# Mutating a minibinder against the acyl carrier protein of Ruminococcus gnavus

The starting design was a helical minibinder of 90 residues, modelled against the acyl carrier protein from Ruminococcus gnavus.

Target sequence: MRYRNMEIENEIRKIVCSHVDVVLDPDKIQNNGTFDLLGINSINFIRIIIELEEKYSCEFDIDMLSFDAYPNFGEFVKYVKSIVPEN

Starting design: MIERLIARVMRRMQDIAKEKDKNNTGDNINILEKLLDIVEALIELIEEEKEEREEEEEEEDEEEEIEFLKKEKQILEPLKPFLKYLIRSQ

Folding the sequences together gives this model.
């Protein structure tokens, strides 16, 4: 269903917002926004990854565990979608 | 959860430590520095969870979780000097 891709993106937005110090509306995270502007650091990024791996039963590559691997939020969403099982 | 990340970190460190090919020295240093940052973040995350559980009322379930967190930290702490060694040896 086409709604599954939008649902995954919406869930990623909620999970990111729940772990950052800045109180943001998930809908206001811009795809071209960098993680620096969201208040992401290594600790809260690891918390985000753990929650996503639990929710979707997926596993990030070791090279993708650093927020430096992602030029912006949109690229993070693309990567997560690429590793989420289709079931 | 955290233990799965620890296992991935240890596996990647071991693979790089066994690598004899120097074609990827610059990439290995970058990966090892990222692994060190992840280990440091995991140790801080464990300390935050441990402090949060210690602030709650004393219950048997919380003591078991605190001991589990202590053991995870004991696994992570030696990885820091080992990663620093691997970075220098590249």

The binder sat with its first two helices against the target. From helix 1, L5 rested on target I50 and L65, while R8 formed a salt bridge with target E53, lay against E59 and hydrogen-bonded to the backbone of F60. Just ahead of that helix, binder M1 leaned on target E54.

From helix 2, binder L35 and I38 met the target loop residues I62 and L65, respectively. Further along, binder A41 lay against target S42, E44 against target I43, and L45 against target I46 and R47. Binder E48 paired with that same arginine.

Every structure and binding outcome here came from prediction, and none was measured. Each design added one mutation to the baseline, meaning the best design up to that point, and was compared with it.

## E44D

With E44D in place, the target was predicted to be engaged about as well as by the baseline. Aspartate kept the charge of this helix 2 glutamate and, although one carbon shorter, still reached target I43. A salt bridge also appeared between binder R8 and target E59, without an evident benefit. The baseline kept E44.

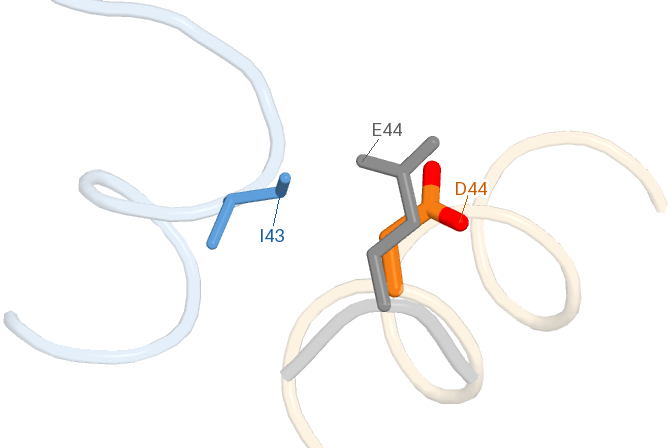
E44D beside target I43, with the old side chain in gray, the new one in orange and the target's residues in blue. Only one of the repeated predictions is pictured each time, with dashes for its possible hydrogen bonds; the text follows the consensus of the predictions, so the two can differ.

## R4P

The computed effect of R4P on binding was neutral. The helix 1 arginine had only grazed target E53, and proline made no lasting contact. Proline usually disrupts helices, but is more easily accommodated in their first turn, which may explain the tolerance here. It was not adopted.

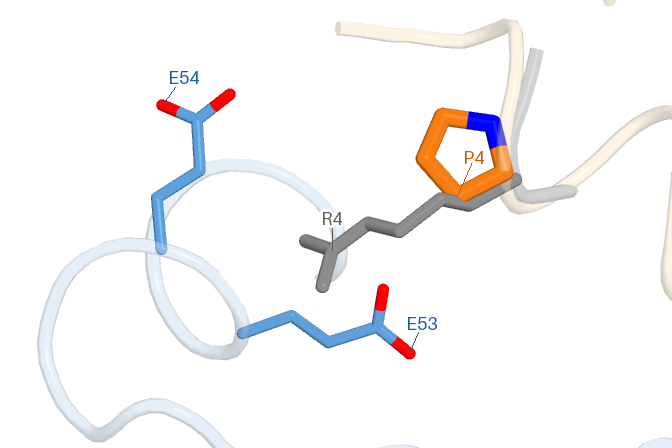
R4P, shown with target E53 and E54.

## E48K

E48K yielded a binder predicted to be equivalent to the baseline. Reversing the charge on helix 2 removed the salt bridge to target R47, leaving a lysine that merely brushed target I43 and R47. Ion pairs at a protein surface often contribute little because water competes for both partners, and this may have been such a pair. The baseline was unchanged.

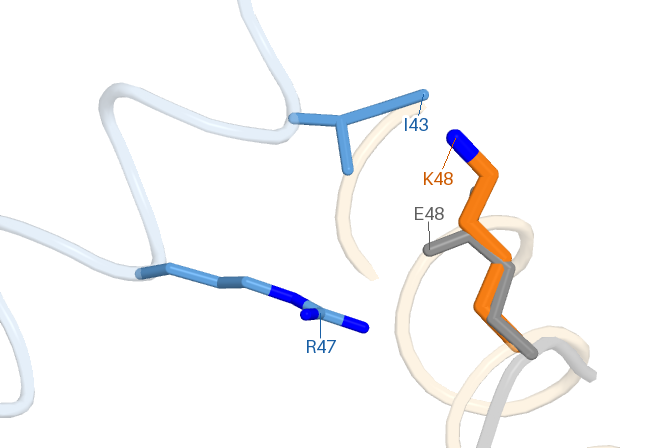
E48K, shown with target I43 and R47.

## R4L

The R4L variant was expected to leave the binder just as able to bind the target. Like proline, leucine gave up the arginine's faint contact with target E53 and found no replacement. With such different side chains performing alike, position 4 seemed to contribute little, and R4 stayed.

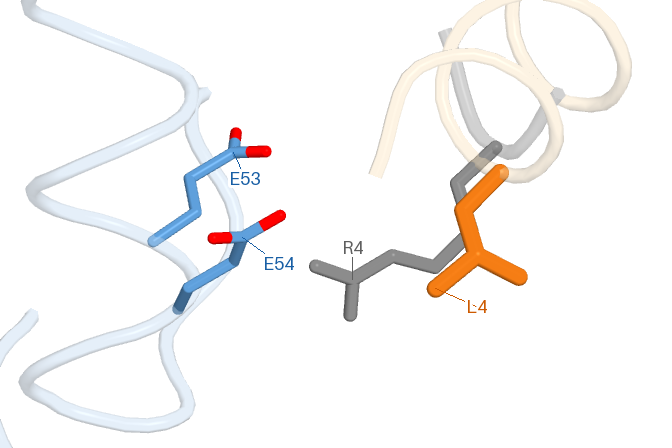
R4L, shown with target E53 and E54.

## Q74V

Q74V was modelled as an affinity-neutral change. This position lay on binder helix 3, and neither the polar glutamine nor the branched, nonpolar valine made steady contact with the target. The mutation was set aside.

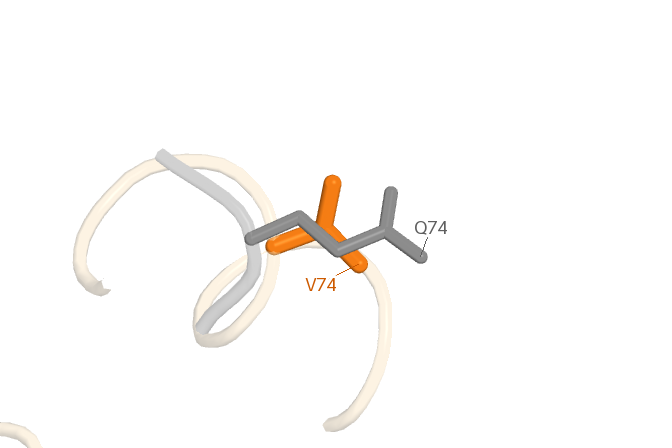
Q74V, with no target residue close enough to be drawn.

## E48D

Compared with the baseline, the binder carrying E48D showed essentially no change in predicted affinity. The shorter aspartate preserved the salt bridge to target R47. Since lysine had broken that bridge with the same outcome, position 48 appeared permissive in both length and charge. The glutamate remained.

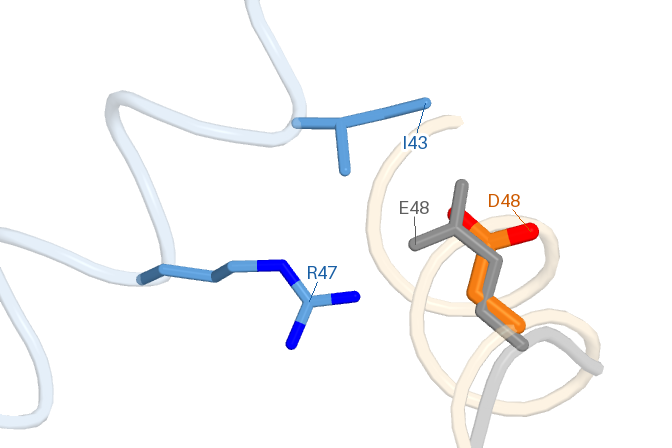
E48D, shown with target I43 and R47.

## A41S

With A41S in place, the modelled binder engaged the target about as well as the baseline did. Alanine on helix 2 had sat against target S42, whereas serine only skimmed target S42, I43 and I46. The added hydroxyl was apparently small enough to fit but found no useful partner, and A41 was retained.

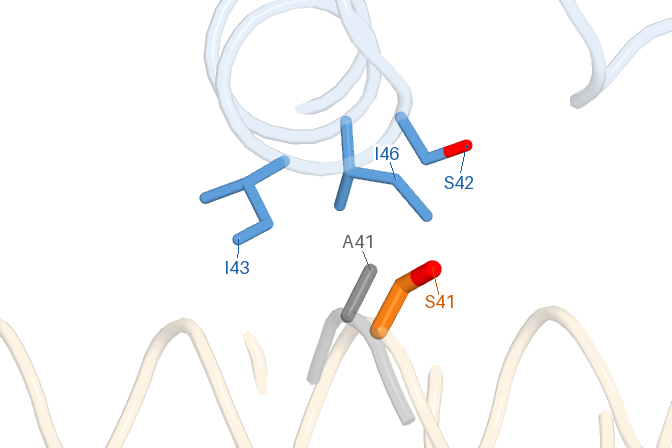
A41S, shown with target S42, I43 and I46.

## M1F

The predicted effect of M1F was unfavorable for binding. Methionine at the binder's N-terminus had rested on target E54; phenylalanine kept that contact and also reached target I50. The contacts alone did not explain the decline, though a rigid ring may have fitted this edge less comfortably than a flexible chain. The mutation was dropped.

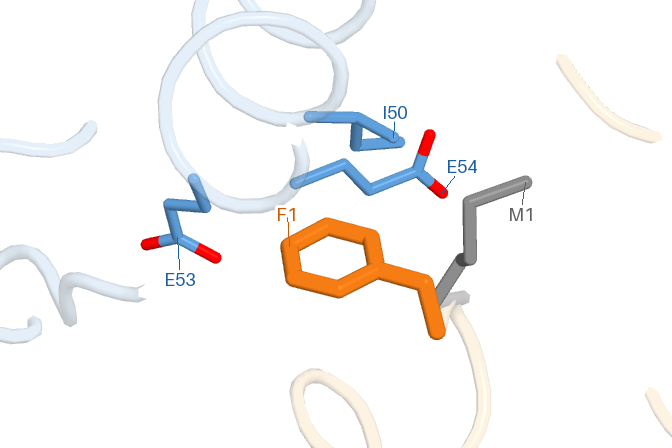
M1F, shown with target I50, E53 and E54.

## L42F

L42F yielded a binder predicted to hold the target more loosely. Leucine on helix 2 had scarcely reached target I46, while phenylalanine pressed against it, and binder I2 gained a contact with target I50. Again, added contact did not mean a better design. The ring's bulk may have disturbed how the helices settled, but the contacts did not show a cause. L42 stayed.

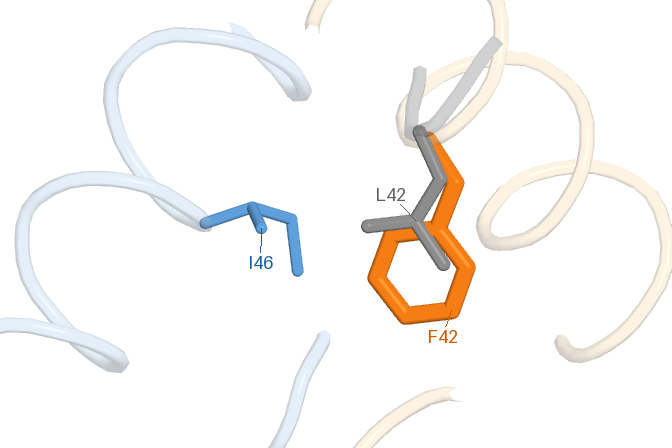
L42F, shown with target I46.

## L79A

The L79A variant was predicted to leave the binder better able to bind the target. Neither leucine nor alanine at this helix 3 position made sustained contact with the target. The gains appeared on helix 1, where binder I2 now lay against target I50 and binder R8 formed a salt bridge with target E59.

Trimming the side chain may have let the binder's helices settle differently against the target. Each new contact had already appeared in a design that failed to improve, however, so neither explained the result alone. L79A was carried forward as the new baseline.

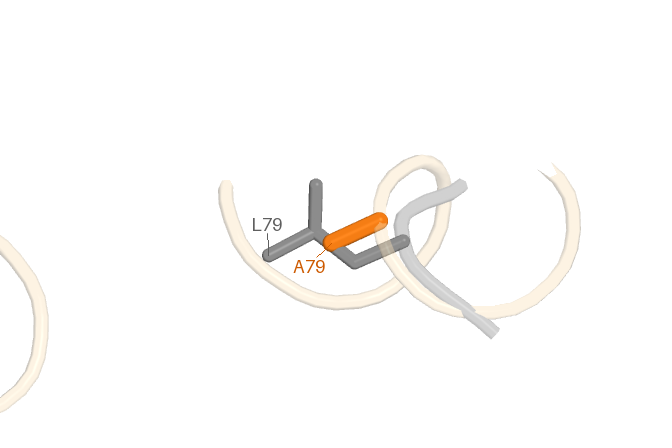
L79A, with no target residue near enough to be drawn.

## E49R

E49R was computed to be an affinity-reducing change. In the new baseline, this helix 2 glutamate formed a salt bridge with target R47. Arginine lost that pairing and only grazed target I50. Binder R8 also lost its bridge to target E59, and binder L45 its contact with target I46. A long, positive side chain near the target's arginine plausibly repelled it and unsettled the interface. The mutation was discarded.

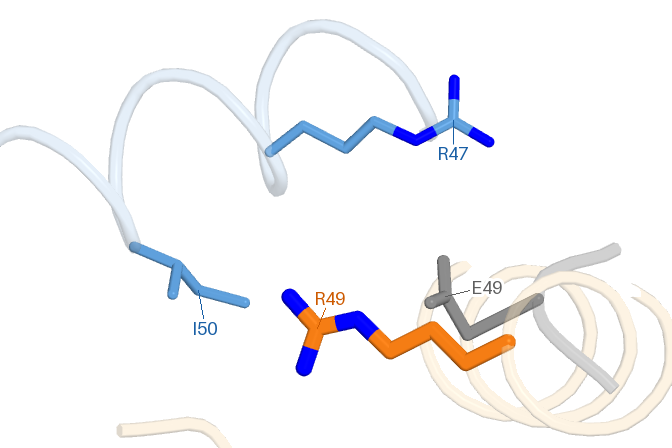
E49R, shown with target R47 and I50.

## E49M

Compared with the baseline, the binder carrying E49M showed a gain in predicted affinity. Methionine also gave up the salt bridge and touched target R47 only lightly, but binder E52 now paired with that arginine. Binder L42 settled against target I46, while binder L5 lost its contact with that residue.

Both mutations at position 49 removed the same bridge, so its loss alone could not account for their opposite outcomes. An uncharged, flexible side chain may have allowed a better arrangement around target R47 without the repulsion that arginine would bring. E49M joined L79A in the baseline.

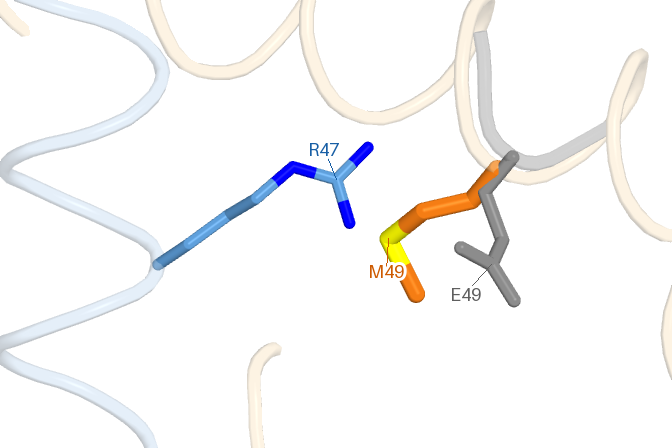
E49M, shown with target R47.

## E44D revisited

With E44D added to the updated baseline, the target was again predicted to be engaged about equally well. Aspartate lay against target I43 just as glutamate had. The length of this acidic side chain seemed unimportant in either background, and E44 was kept.

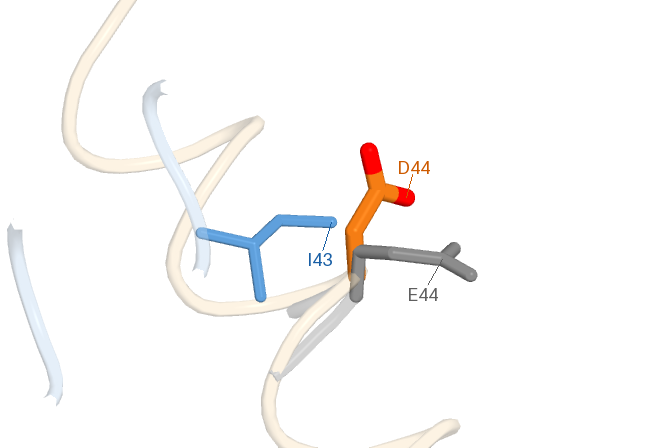
E44D, shown with target I43.

## L5M

The modelled effect of L5M was neutral for binding. Leucine on helix 1 had rested on target I50 and L65. Methionine kept both contacts and extended to target I46 and I49. Meanwhile, binder M1 came to rest on target E54, and binder L42 lost its contact with target I46. Either nonpolar side chain seemed to suit this hydrophobic patch, with the longer reach perhaps just redistributing the packing. The baseline retained L5.

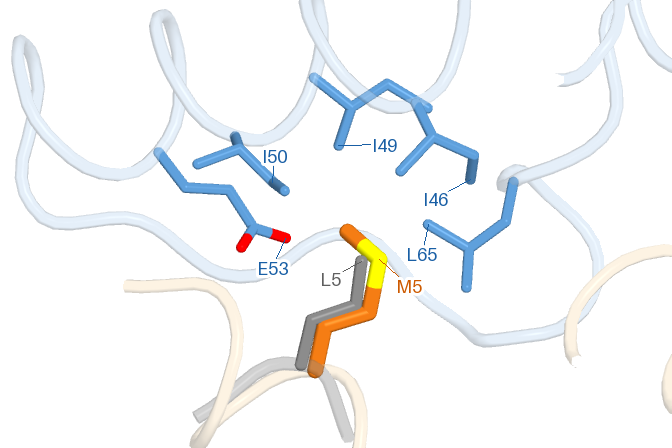
L5M, shown with target I46, I49, I50, E53 and L65.

## I2L

I2L yielded a binder whose predicted affinity roughly matched the baseline's. Both isomers lay against target I50 from the start of helix 1, and in the variant binder M1 also leaned on target E54. The position of the side chain's branch apparently mattered little, so I2 remained.

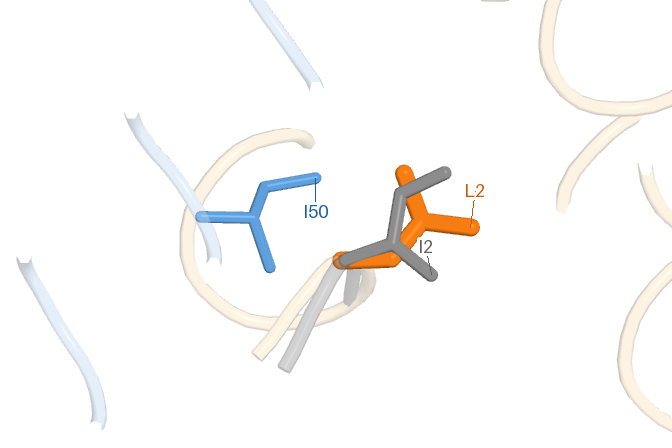
I2L, shown with target I50.

## V9I

The V9I variant was expected to bind the target about as well as the baseline. Valine on helix 1 had made glancing contact with target I62 and L65, and isoleucine brushed only I62. The extra carbon did not produce firmer packing against the target's loop, and the mutation was not kept.

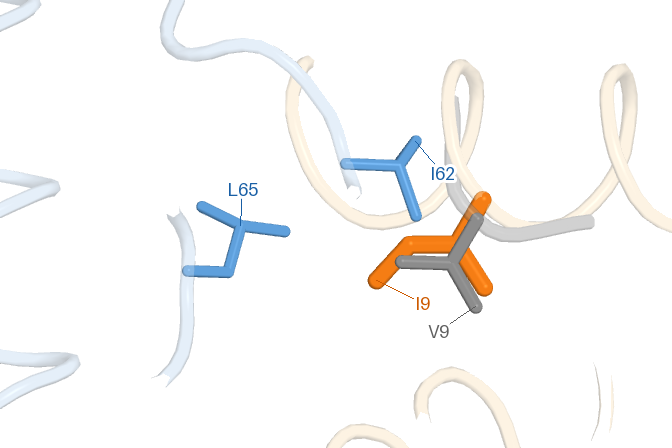
V9I, shown with target I62 and L65.

## E51A

E51A was predicted to be an affinity-neutral change. Neither side chain at this helix 2 position held a contact with the target. Elsewhere, binder M1 traded a backbone hydrogen bond with target E54 for packing against it, with no apparent consequence. The baseline stood.

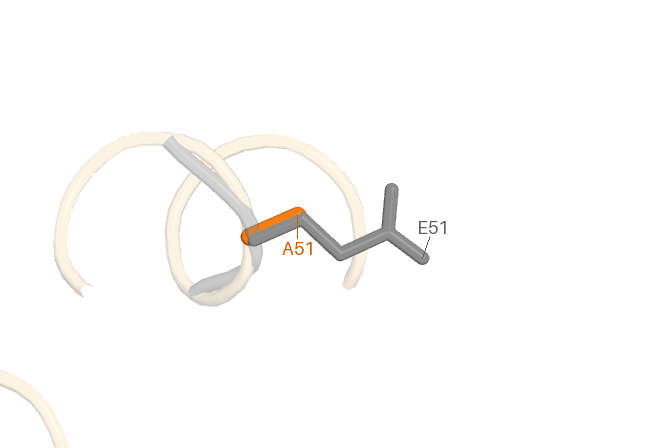
E51A, with no target residue close enough to be drawn.

## R53S

Compared with the baseline, the binder carrying R53S showed little change in computed affinity. The helix 2 arginine had no persistent partner on the target, and neither did serine. Its length and positive charge therefore seemed dispensable for binding, though R53 was left in place.

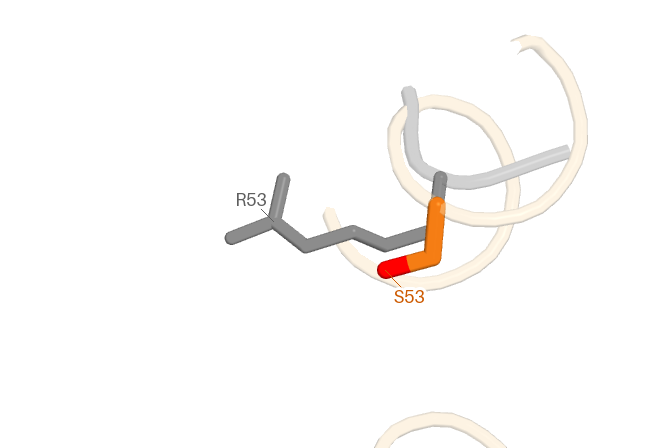
R53S, with no target residue near enough to be drawn.

## L5E

With L5E in place, the target was predicted to be engaged far worse than by the baseline. Leucine had sat against target I50 and L65, but the glutamate variant could not be placed on the target reliably, so its contacts were unknown. Burying a carboxylate among nonpolar side chains costs it the water that stabilizes its charge. That penalty would explain why glutamate fared so poorly where methionine had been tolerated. The mutation was rejected.

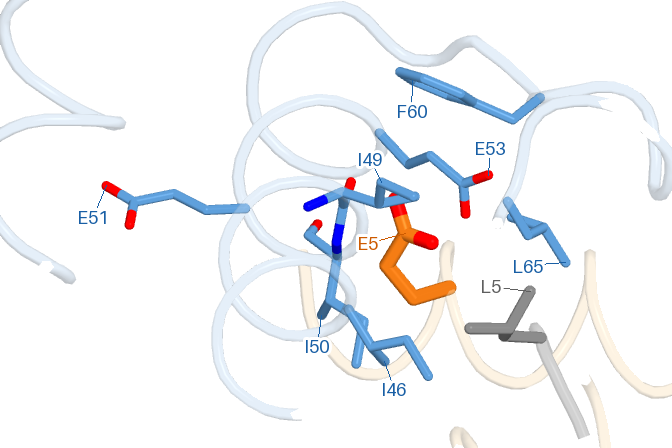
L5E laid onto the earlier design's pose, with target residues including I46, I49, I50 and L65.

## The resulting design

The best design overall carried L79A and E49M. It was predicted to bind far better than the starting design, and its interface was modelled with confidence.

Final sequence: MIERLIARVMRRMQDIAKEKDKNNTGDNINILEKLLDIVEALIELIEEMKEEREEEEEEEDEEEEIEFLKKEKQILEPAKPFLKYLIRSQ

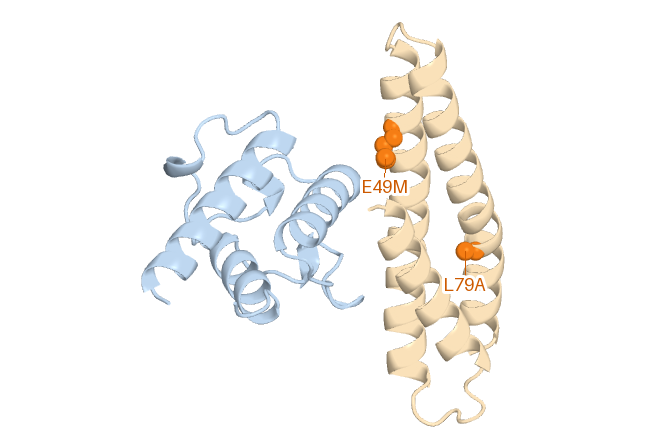
The whole final complex, with the target in pale blue, the binder in pale orange and the side chains that differ from the start as orange spheres.

## What this target wants from a binder

The predictions favored nonpolar cover for the target's hydrophobic patch. Binder position 5, against target I50 and L65, was the clearest case, accepting leucine or methionine but not glutamate. Around it, binder I2 met target I50, I38 met L65, and L35 and R12 met I62. Binder L42 and L45 covered target I46, with L45 also reaching I43 and R47. Leucine served as well as isoleucine at position 2, a small alanine or serine suited position 41 beside target S42, and either acidic residue suited position 44 against target I43.

Complementary charges bordered this patch. Binder R8 paired with target E53 and E59 and hydrogen-bonded to the backbone of F60, while binder E48 and E52 paired with target R47. Position 48 tolerated even a charge reversal. Positions 8, 12, 35, 38, 45 and 52 were never mutated, so their importance rested on the modelled contacts alone.

Beyond the main contacts, the predictions favored uncharged methionine at binder position 49 and alanine in place of leucine at 79, both probably acting through the fit of other residues. They argued against phenylalanine at 1 or 42, arginine at 49 and, most strongly, an acidic side chain at 5.